The target is the pilus assembly protein PilZ from Alteromonadaceae.

Target sequence: MEAIPLEFRSVQDLYKSYMAFLPEGGLFIETSRQYEMEYELELDVLVPNAIDSLKVTGKVCWINPVSASSATPQGIGVVFTEDKQHLKDRIETMLGGLLNSSEPTFTM

Starting minibinder: MDKDFYRILGKINKAQVFLERAVVKGDYSYIDEIEKEFEEIFEEAKDIMSKRVIKRHKKRKKKLIKELRRLDKASQ

Predicted starting complex, target first:
Amino acid sequence: MEAIPLEFRSVQDLYKSYMAFLPEGGLFIETSRQYEMEYELELDVLVPNAIDSLKVTGKVCWINPVSASSATPQGIGVVFTEDKQHLKDRIETMLGGLLNSSEPTFTM
Amino acid sequence: MDKDFYRILGKINKAQVFLERAVVKGDYSYIDEIEKEFEEIFEEAKDIMSKRVIKRHKKRKKKLIKELRRLDKASQ
Repeated sequence: MEAIPLEFRSVQDLYKSYMAFLPEGGLFIETSRQYEMEYELELDVLVPNAIDSLKVTGKVCWINPVSASSATPQGIGVVFTEDKQHLKDRIETMLGGLLNSSEPTFTM
Repeated sequence: MDKDFYRILGKINKAQVFLERAVVKGDYSYIDEIEKEFEEIFEEAKDIMSKRVIKRHKKRKKKLIKELRRLDKASQ
């Protein structure tokens, strides 16, 4: 299974990538690499100000194609399918009131 | 995992990918067809996705369609 390390340096960066509209949670990964829907992979995620990363298993559920706009960069959205380390809860706690924000993200 | 939710999400994403590729290719011939497809997708979504989620996807779709129509007019 492919593993992708992700580092989020700010809560704002995390907000832009977090796919809050998915019931299970998910993250957008900016990449030019081609993936198919349903591709299974592992994310190794360092949230802002954390010492240790958290691992989650997910699958591709969203594709942003090549775009002229930096607001919707090329990449993939990955829904969490196995979240043993509770990454979803950690991210949502960190985002707090931003979960209710209407500001655009990379996927919505 | 809710199969209906992700089936509809996939339809939204696929239609958006088509629109974004149309911008890259300069092919505006299917704008009206895709708008009708989005209307059907959002009607199907009413009982599966929250009103807030549907509204945000509609807003993104509207921006893409507006840009495509602007580019189509400029190309004539």

Every structure and binding outcome here comes from computation rather than measurement.

In trial 1, changing binder asparagine 13 to lysine, arginine 52 to asparagine and arginine 60 to histidine likely disfavors complex formation strongly. All three original side chains hydrogen-bond to the target backbone: Asn13 at Ile63, Arg52 at Leu99 and Ser101, and Arg60 at Thr105 and Thr107. The variant cannot be placed reliably, so losing those bonds is only a possible cause.

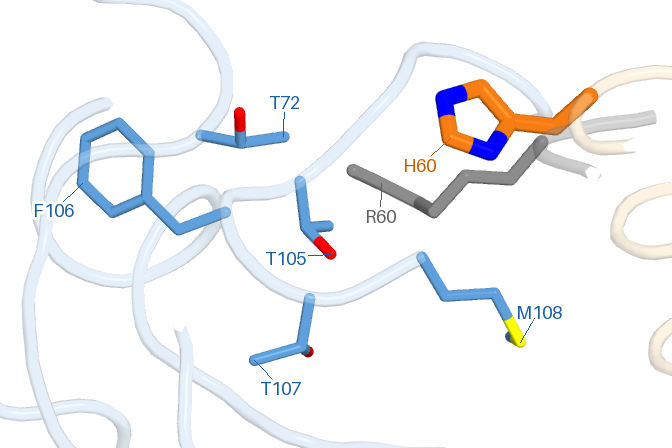
Arginine 60 to histidine, overlaid on the earlier pose near target Thr105 and Thr107, with the old side chain gray, the new orange and target residues blue. These views use one predicted model apiece and draw its polar contacts as dashes; the text goes by what most predictions agree on, which may be fewer bonds.

Trial 2 takes methionine 1 to leucine and arginine 60 to lysine; the binder is now predicted to bind far less readily. Its new contacts are uncertain. Lysine may be unable to reproduce the backbone bonds made by arginine's broader guanidinium group.

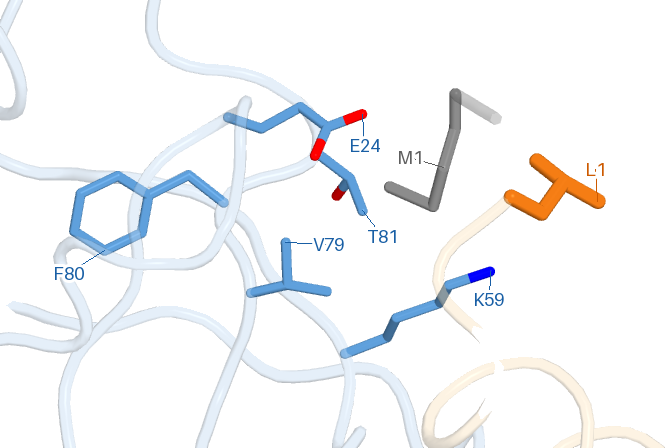
Methionine 1 to leucine, overlaid on the earlier pose near target Glu24, Lys59 and Val79.

In trial 3, computed affinity following methionine 1 to leucine and glutamate 20 to leucine turns out higher, making this the current lead. Leu1 keeps methionine's contacts with target Glu24, Lys59 and Val79. Position 20 trades target Pro65 for Asn64, Ala68 and Thr72, while binder Arg21 settles against Pro65. A nonpolar side chain plausibly suits this uncharged patch, though neither substitution is tested alone.

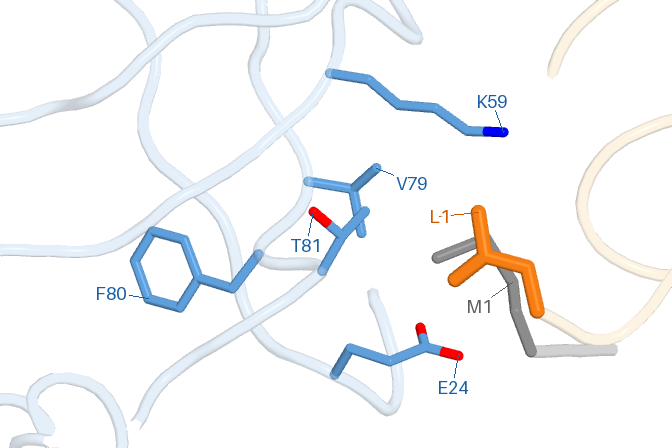
Methionine 1 to leucine, beside target Glu24, Lys59 and Val79.

In trial 4, the binder bearing leucine 1 to arginine, valine 24 to alanine and arginine 60 to glycine underperforms the current lead in prediction. Arg1 leaves leucine's site, Ala24 only grazes target Val66, and Gly60 gives up hydrogen bonds to target Ala71 and Thr105. Glycine may also loosen the helix.

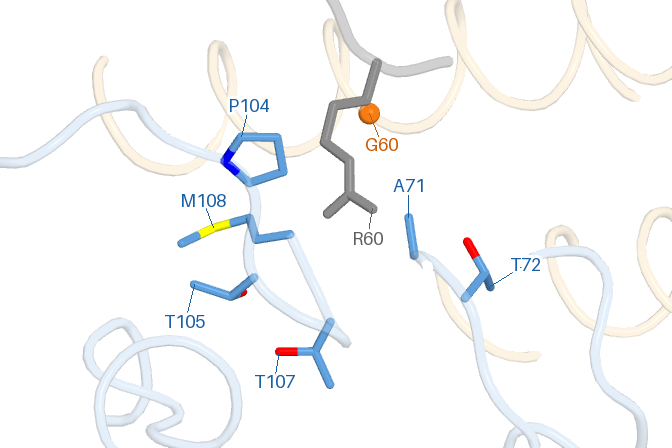
Arginine 60 to glycine, beside target Ala71, Pro104 and Thr105.

Trial 5, leucine 1 to tyrosine with asparagine 13 to isoleucine, seems to diminish predicted affinity sharply. No trustworthy complex emerges, but isoleucine's side chain cannot supply asparagine's hydrogen bond to target Ile63, and tyrosine may fit leucine's site poorly.

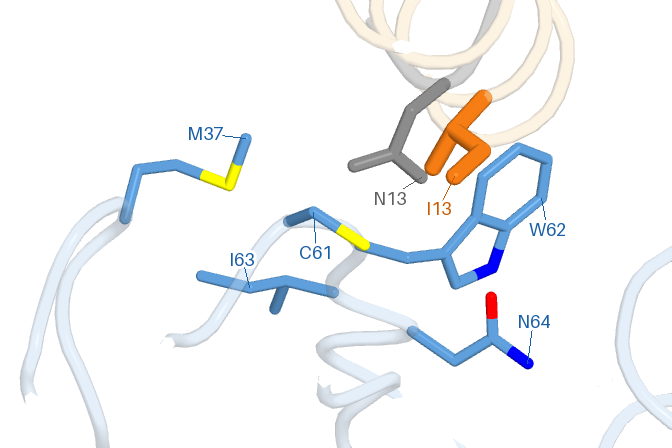
Asparagine 13 to isoleucine, overlaid on the earlier pose near target Trp62 and Ile63.

After arginine 52 to histidine and valine 53 to methionine in trial 6, the binder shows a large predicted loss in affinity. In the current lead, Arg52 bonds to the backbone of target Leu99 and Asn100, and Val53 rests on target Phe21. Histidine may fall short or methionine may crowd the ring; the variant's placement is too uncertain to tell.

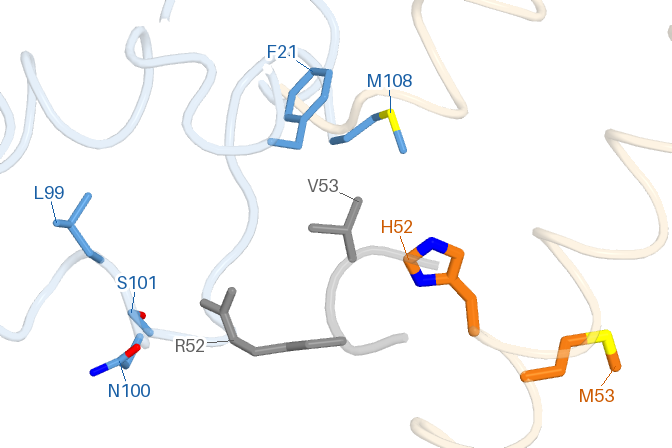
Arginine 52 to histidine and valine 53 to methionine, overlaid on the earlier pose near target Phe21 and Asn100.

In trial 7, changing leucine 1 to methionine, leucine 20 to glutamate and serine 75 to alanine likely disfavors complex formation. Position 1 keeps its partners, and position 75 makes no lasting contact either way. Glu20 gains a hydrogen bond to target Thr72 but abandons Asn64 and Ala68, suggesting that leucine's wider packing is worth more.

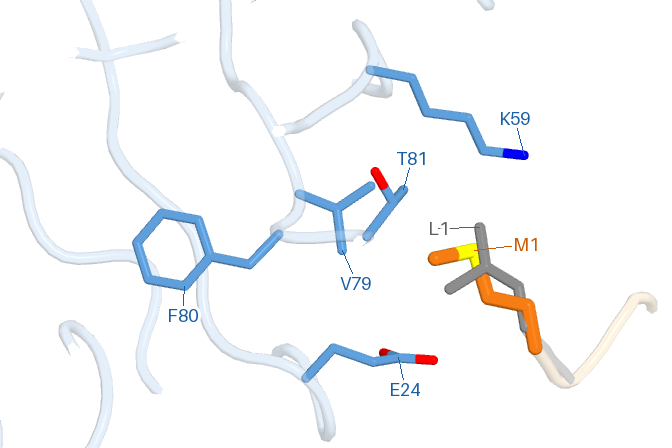
Leucine 1 to methionine, beside target Glu24, Lys59 and Val79.

Trial 8 takes phenylalanine 5 to leucine, valine 17 to isoleucine and arginine 21 to methionine; the binder is now expected to bind much less readily. In the current lead, Phe5 covers target Leu22 and Pro23, while Val17 and Arg21 meet target Pro65. These sites may depend on shape as well as hydrophobicity, although there is no dependable new structure to check.

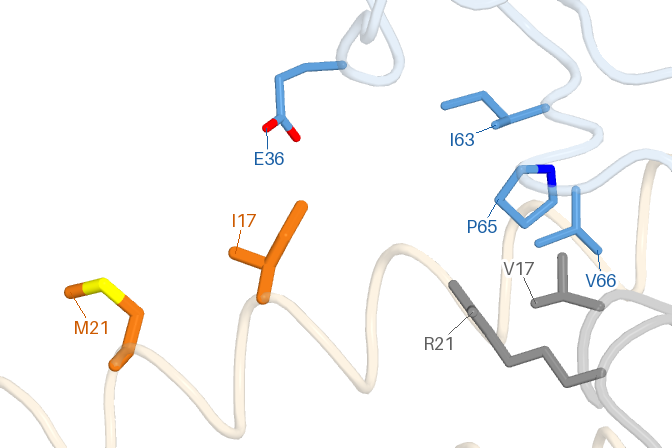
Valine 17 to isoleucine and arginine 21 to methionine, overlaid on the earlier pose near target Pro65 and Val66.

In trial 9, modelled affinity following isoleucine 12 to leucine, asparagine 13 to glutamine and leucine 20 to histidine turns out far lower. The new arrangement is unresolved. Binder Ile12 and Asn13 both lie against target Trp62, and glutamine's extra carbon could misalign the amide that bonds to target Ile63. Histidine also makes position 20 more polar.

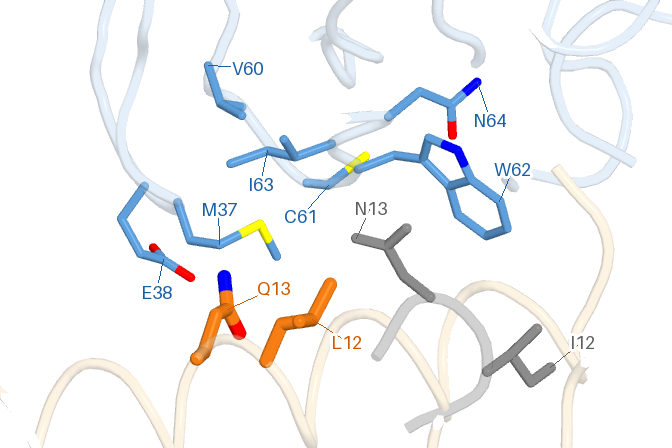
Asparagine 13 to glutamine and isoleucine 12 to leucine, overlaid on the earlier pose near target Trp62 and Ile63.

In trial 10, the binder bearing asparagine 13 to threonine and arginine 21 to lysine is predicted to fall far behind the current lead. It finds no convincing orientation. Threonine's hydroxyl may not reach target Ile63, and lysine may cover target Pro65 less well than arginine.

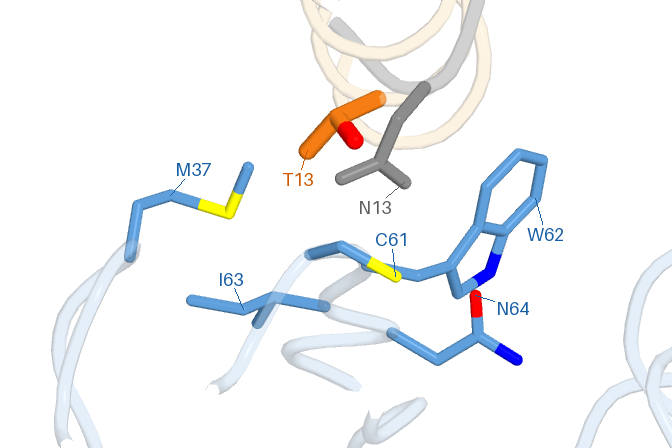
Asparagine 13 to threonine, overlaid on the earlier pose near target Trp62 and Ile63.

Trial 11, leucine 9 to tryptophan with glutamine 16 to arginine, seems to diminish computed affinity greatly. Leu9 fits among target Phe21, Cys61 and Trp62, while Gln16 touches target Trp62 and bonds to Asn64. Both replacements are larger, so crowding is a reasonable guess in the absence of a reliable model.

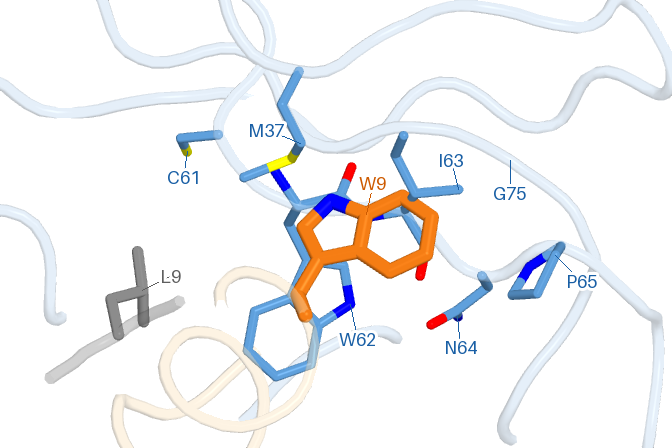
Leucine 9 to tryptophan, overlaid on the earlier pose near target Cys61 and Trp62.

After histidine 57 to phenylalanine, arginine 60 to lysine and lysine 61 to alanine in trial 12, the binder shows a predicted gain in affinity and becomes the current lead. His57 touches only target Met108, whereas Phe57 also reaches Phe21 and Trp62, plausibly completing an aromatic cluster. Lys60 exchanges arginine's backbone bonds for contact with target Met108, and binder position 61 stays off the interface. Lys60 also appears in trial 2, so any cost it carries can apparently be offset.

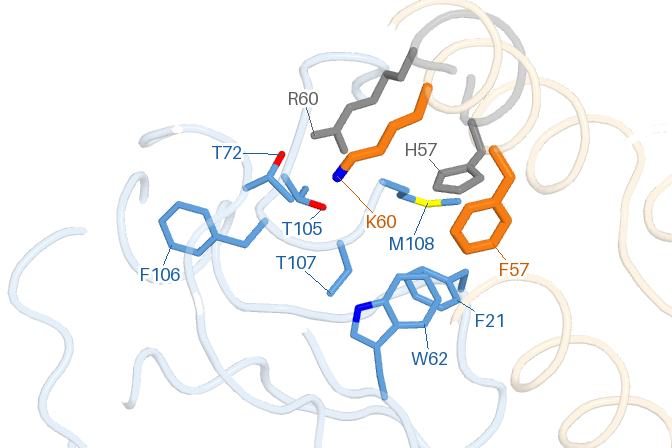
Arginine 60 to lysine and histidine 57 to phenylalanine, beside target Phe21, Trp62 and Met108.

In trial 13, changing leucine 1 to glutamate, arginine 21 to valine and arginine 52 to histidine likely leaves complex formation about the same, and the current lead stands. Glu1 loses leucine's packing, Val21 leaves target Pro65, and His52 drops the backbone bonds to target Asn100 and Ser101. Binder Phe5 picks up target Phe21, but the contacts do not really explain the tie. His52 is evidently tolerable in this setting.

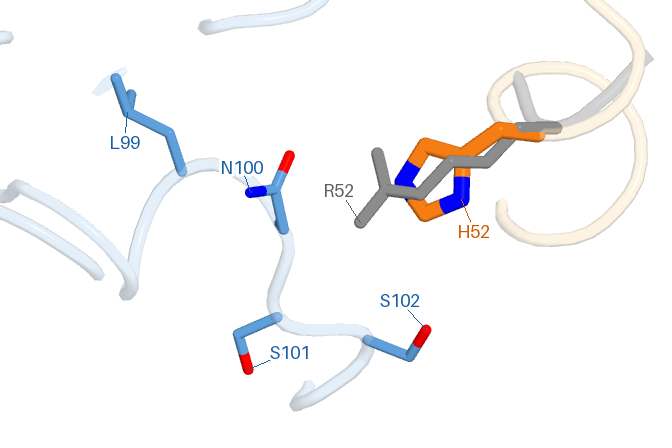
Arginine 52 to histidine, beside target Asn100, Ser101 and Ser102.

Trial 14 takes tyrosine 6 to phenylalanine, asparagine 13 to serine and arginine 52 to tyrosine; the modelled binder now binds less readily. Lacking the hydroxyl, Phe6 loses the hydrogen bond to target Glu24 and shifts toward Met37, Glu38 and Lys59. Ser13 preserves the bond to target Ile63, while Tyr52 merely brushes the target. Since trial 13 tolerates losing the Arg52 bonds, position 6 is a plausible culprit.

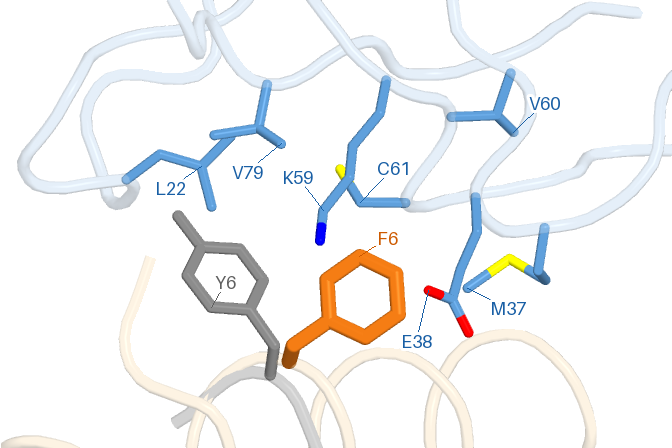
Tyrosine 6 to phenylalanine, beside target Leu22, Met37, Glu38 and Lys59.

In trial 15, predicted affinity following phenylalanine 5 to methionine and isoleucine 12 to methionine turns out much lower. Met5 keeps target Pro23 but loses Leu22, while Met12 keeps target Trp62 and adds Met108. Flexible chains may replace rigid ones poorly, though the contact changes are modest for so large a drop.

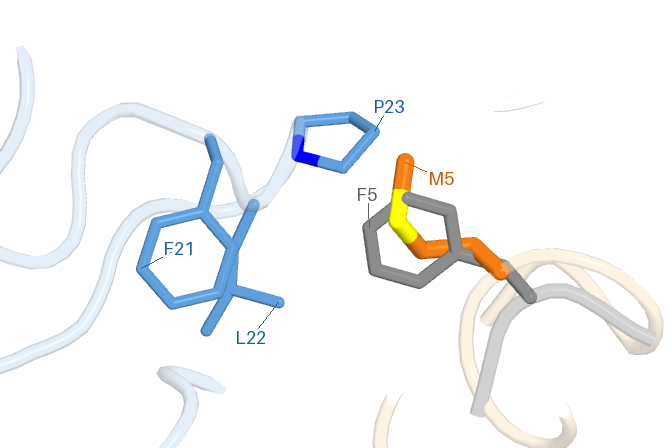
Phenylalanine 5 to methionine, beside target Phe21, Leu22 and Pro23.

In trial 16, the binder bearing aspartate 2 to tyrosine and phenylalanine 5 to lysine is computed to underperform the current lead by a wide margin. Tyr2 lies against target Glu24 more closely than aspartate does, but Lys5 loses target Leu22 and scarcely reaches Pro23, and binder Leu1 loses its packing. A charged side chain probably suits this nonpolar patch badly.

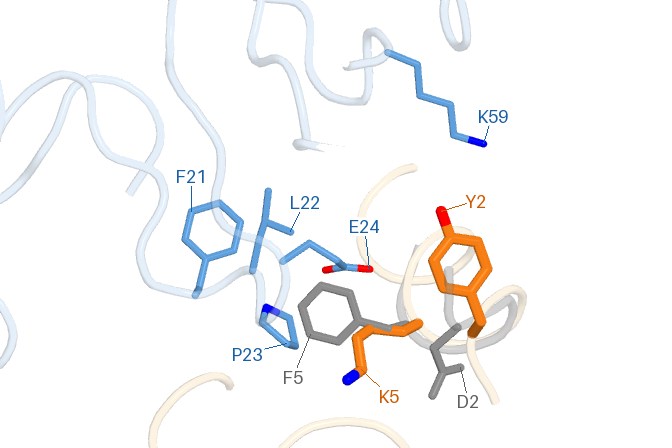
Phenylalanine 5 to lysine and aspartate 2 to tyrosine, beside target Leu22, Pro23 and Glu24.

The best design is that of trial 12, predicted to bind far better than the start, with a confidently modelled interface. It carries Leu1 and Leu20 from trial 3, plus Phe57, Lys60 and Ala61.

Final sequence: LDKDFYRILGKINKAQVFLLRAVVKGDYSYIDEIEKEFEEIFEEAKDIMSKRVIKRFKKKAKKLIKELRRLDKASQ

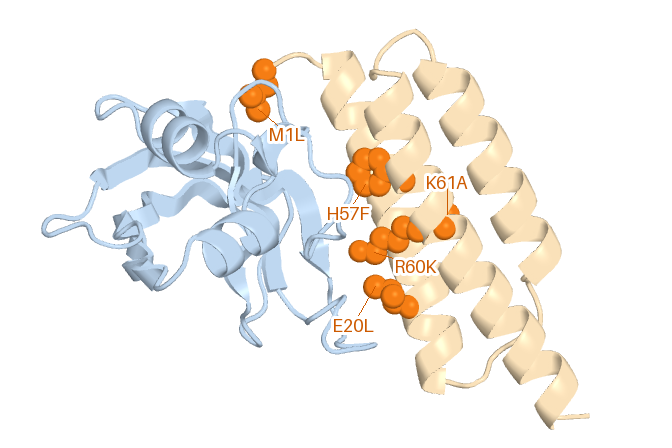
The final complex, with the target pale blue, the binder pale orange and side chains that differ from the start as orange spheres.

The predictions favor a closely fitted nonpolar surface around target Phe21, Trp62 and Met108, supplied by binder Leu9, Ile12, Val53 and Phe57. They also favor an aromatic ring at binder position 5 over target Leu22 and Pro23, and leucine at position 20 against target Asn64, Ala68 and Thr72. Two hydrogen bonds appear worth keeping: binder Tyr6 to target Glu24, and binder Asn13 to the backbone of target Ile63.

Binder positions 1, 21, 52 and 60 accept some changes, depending on what accompanies them. The predictions argue against flexible or charged replacements for Phe5, extra bulk at positions 9 and 16, and longer or beta-branched side chains at position 13, although each of these lessons is inferred from substitutions made in combination.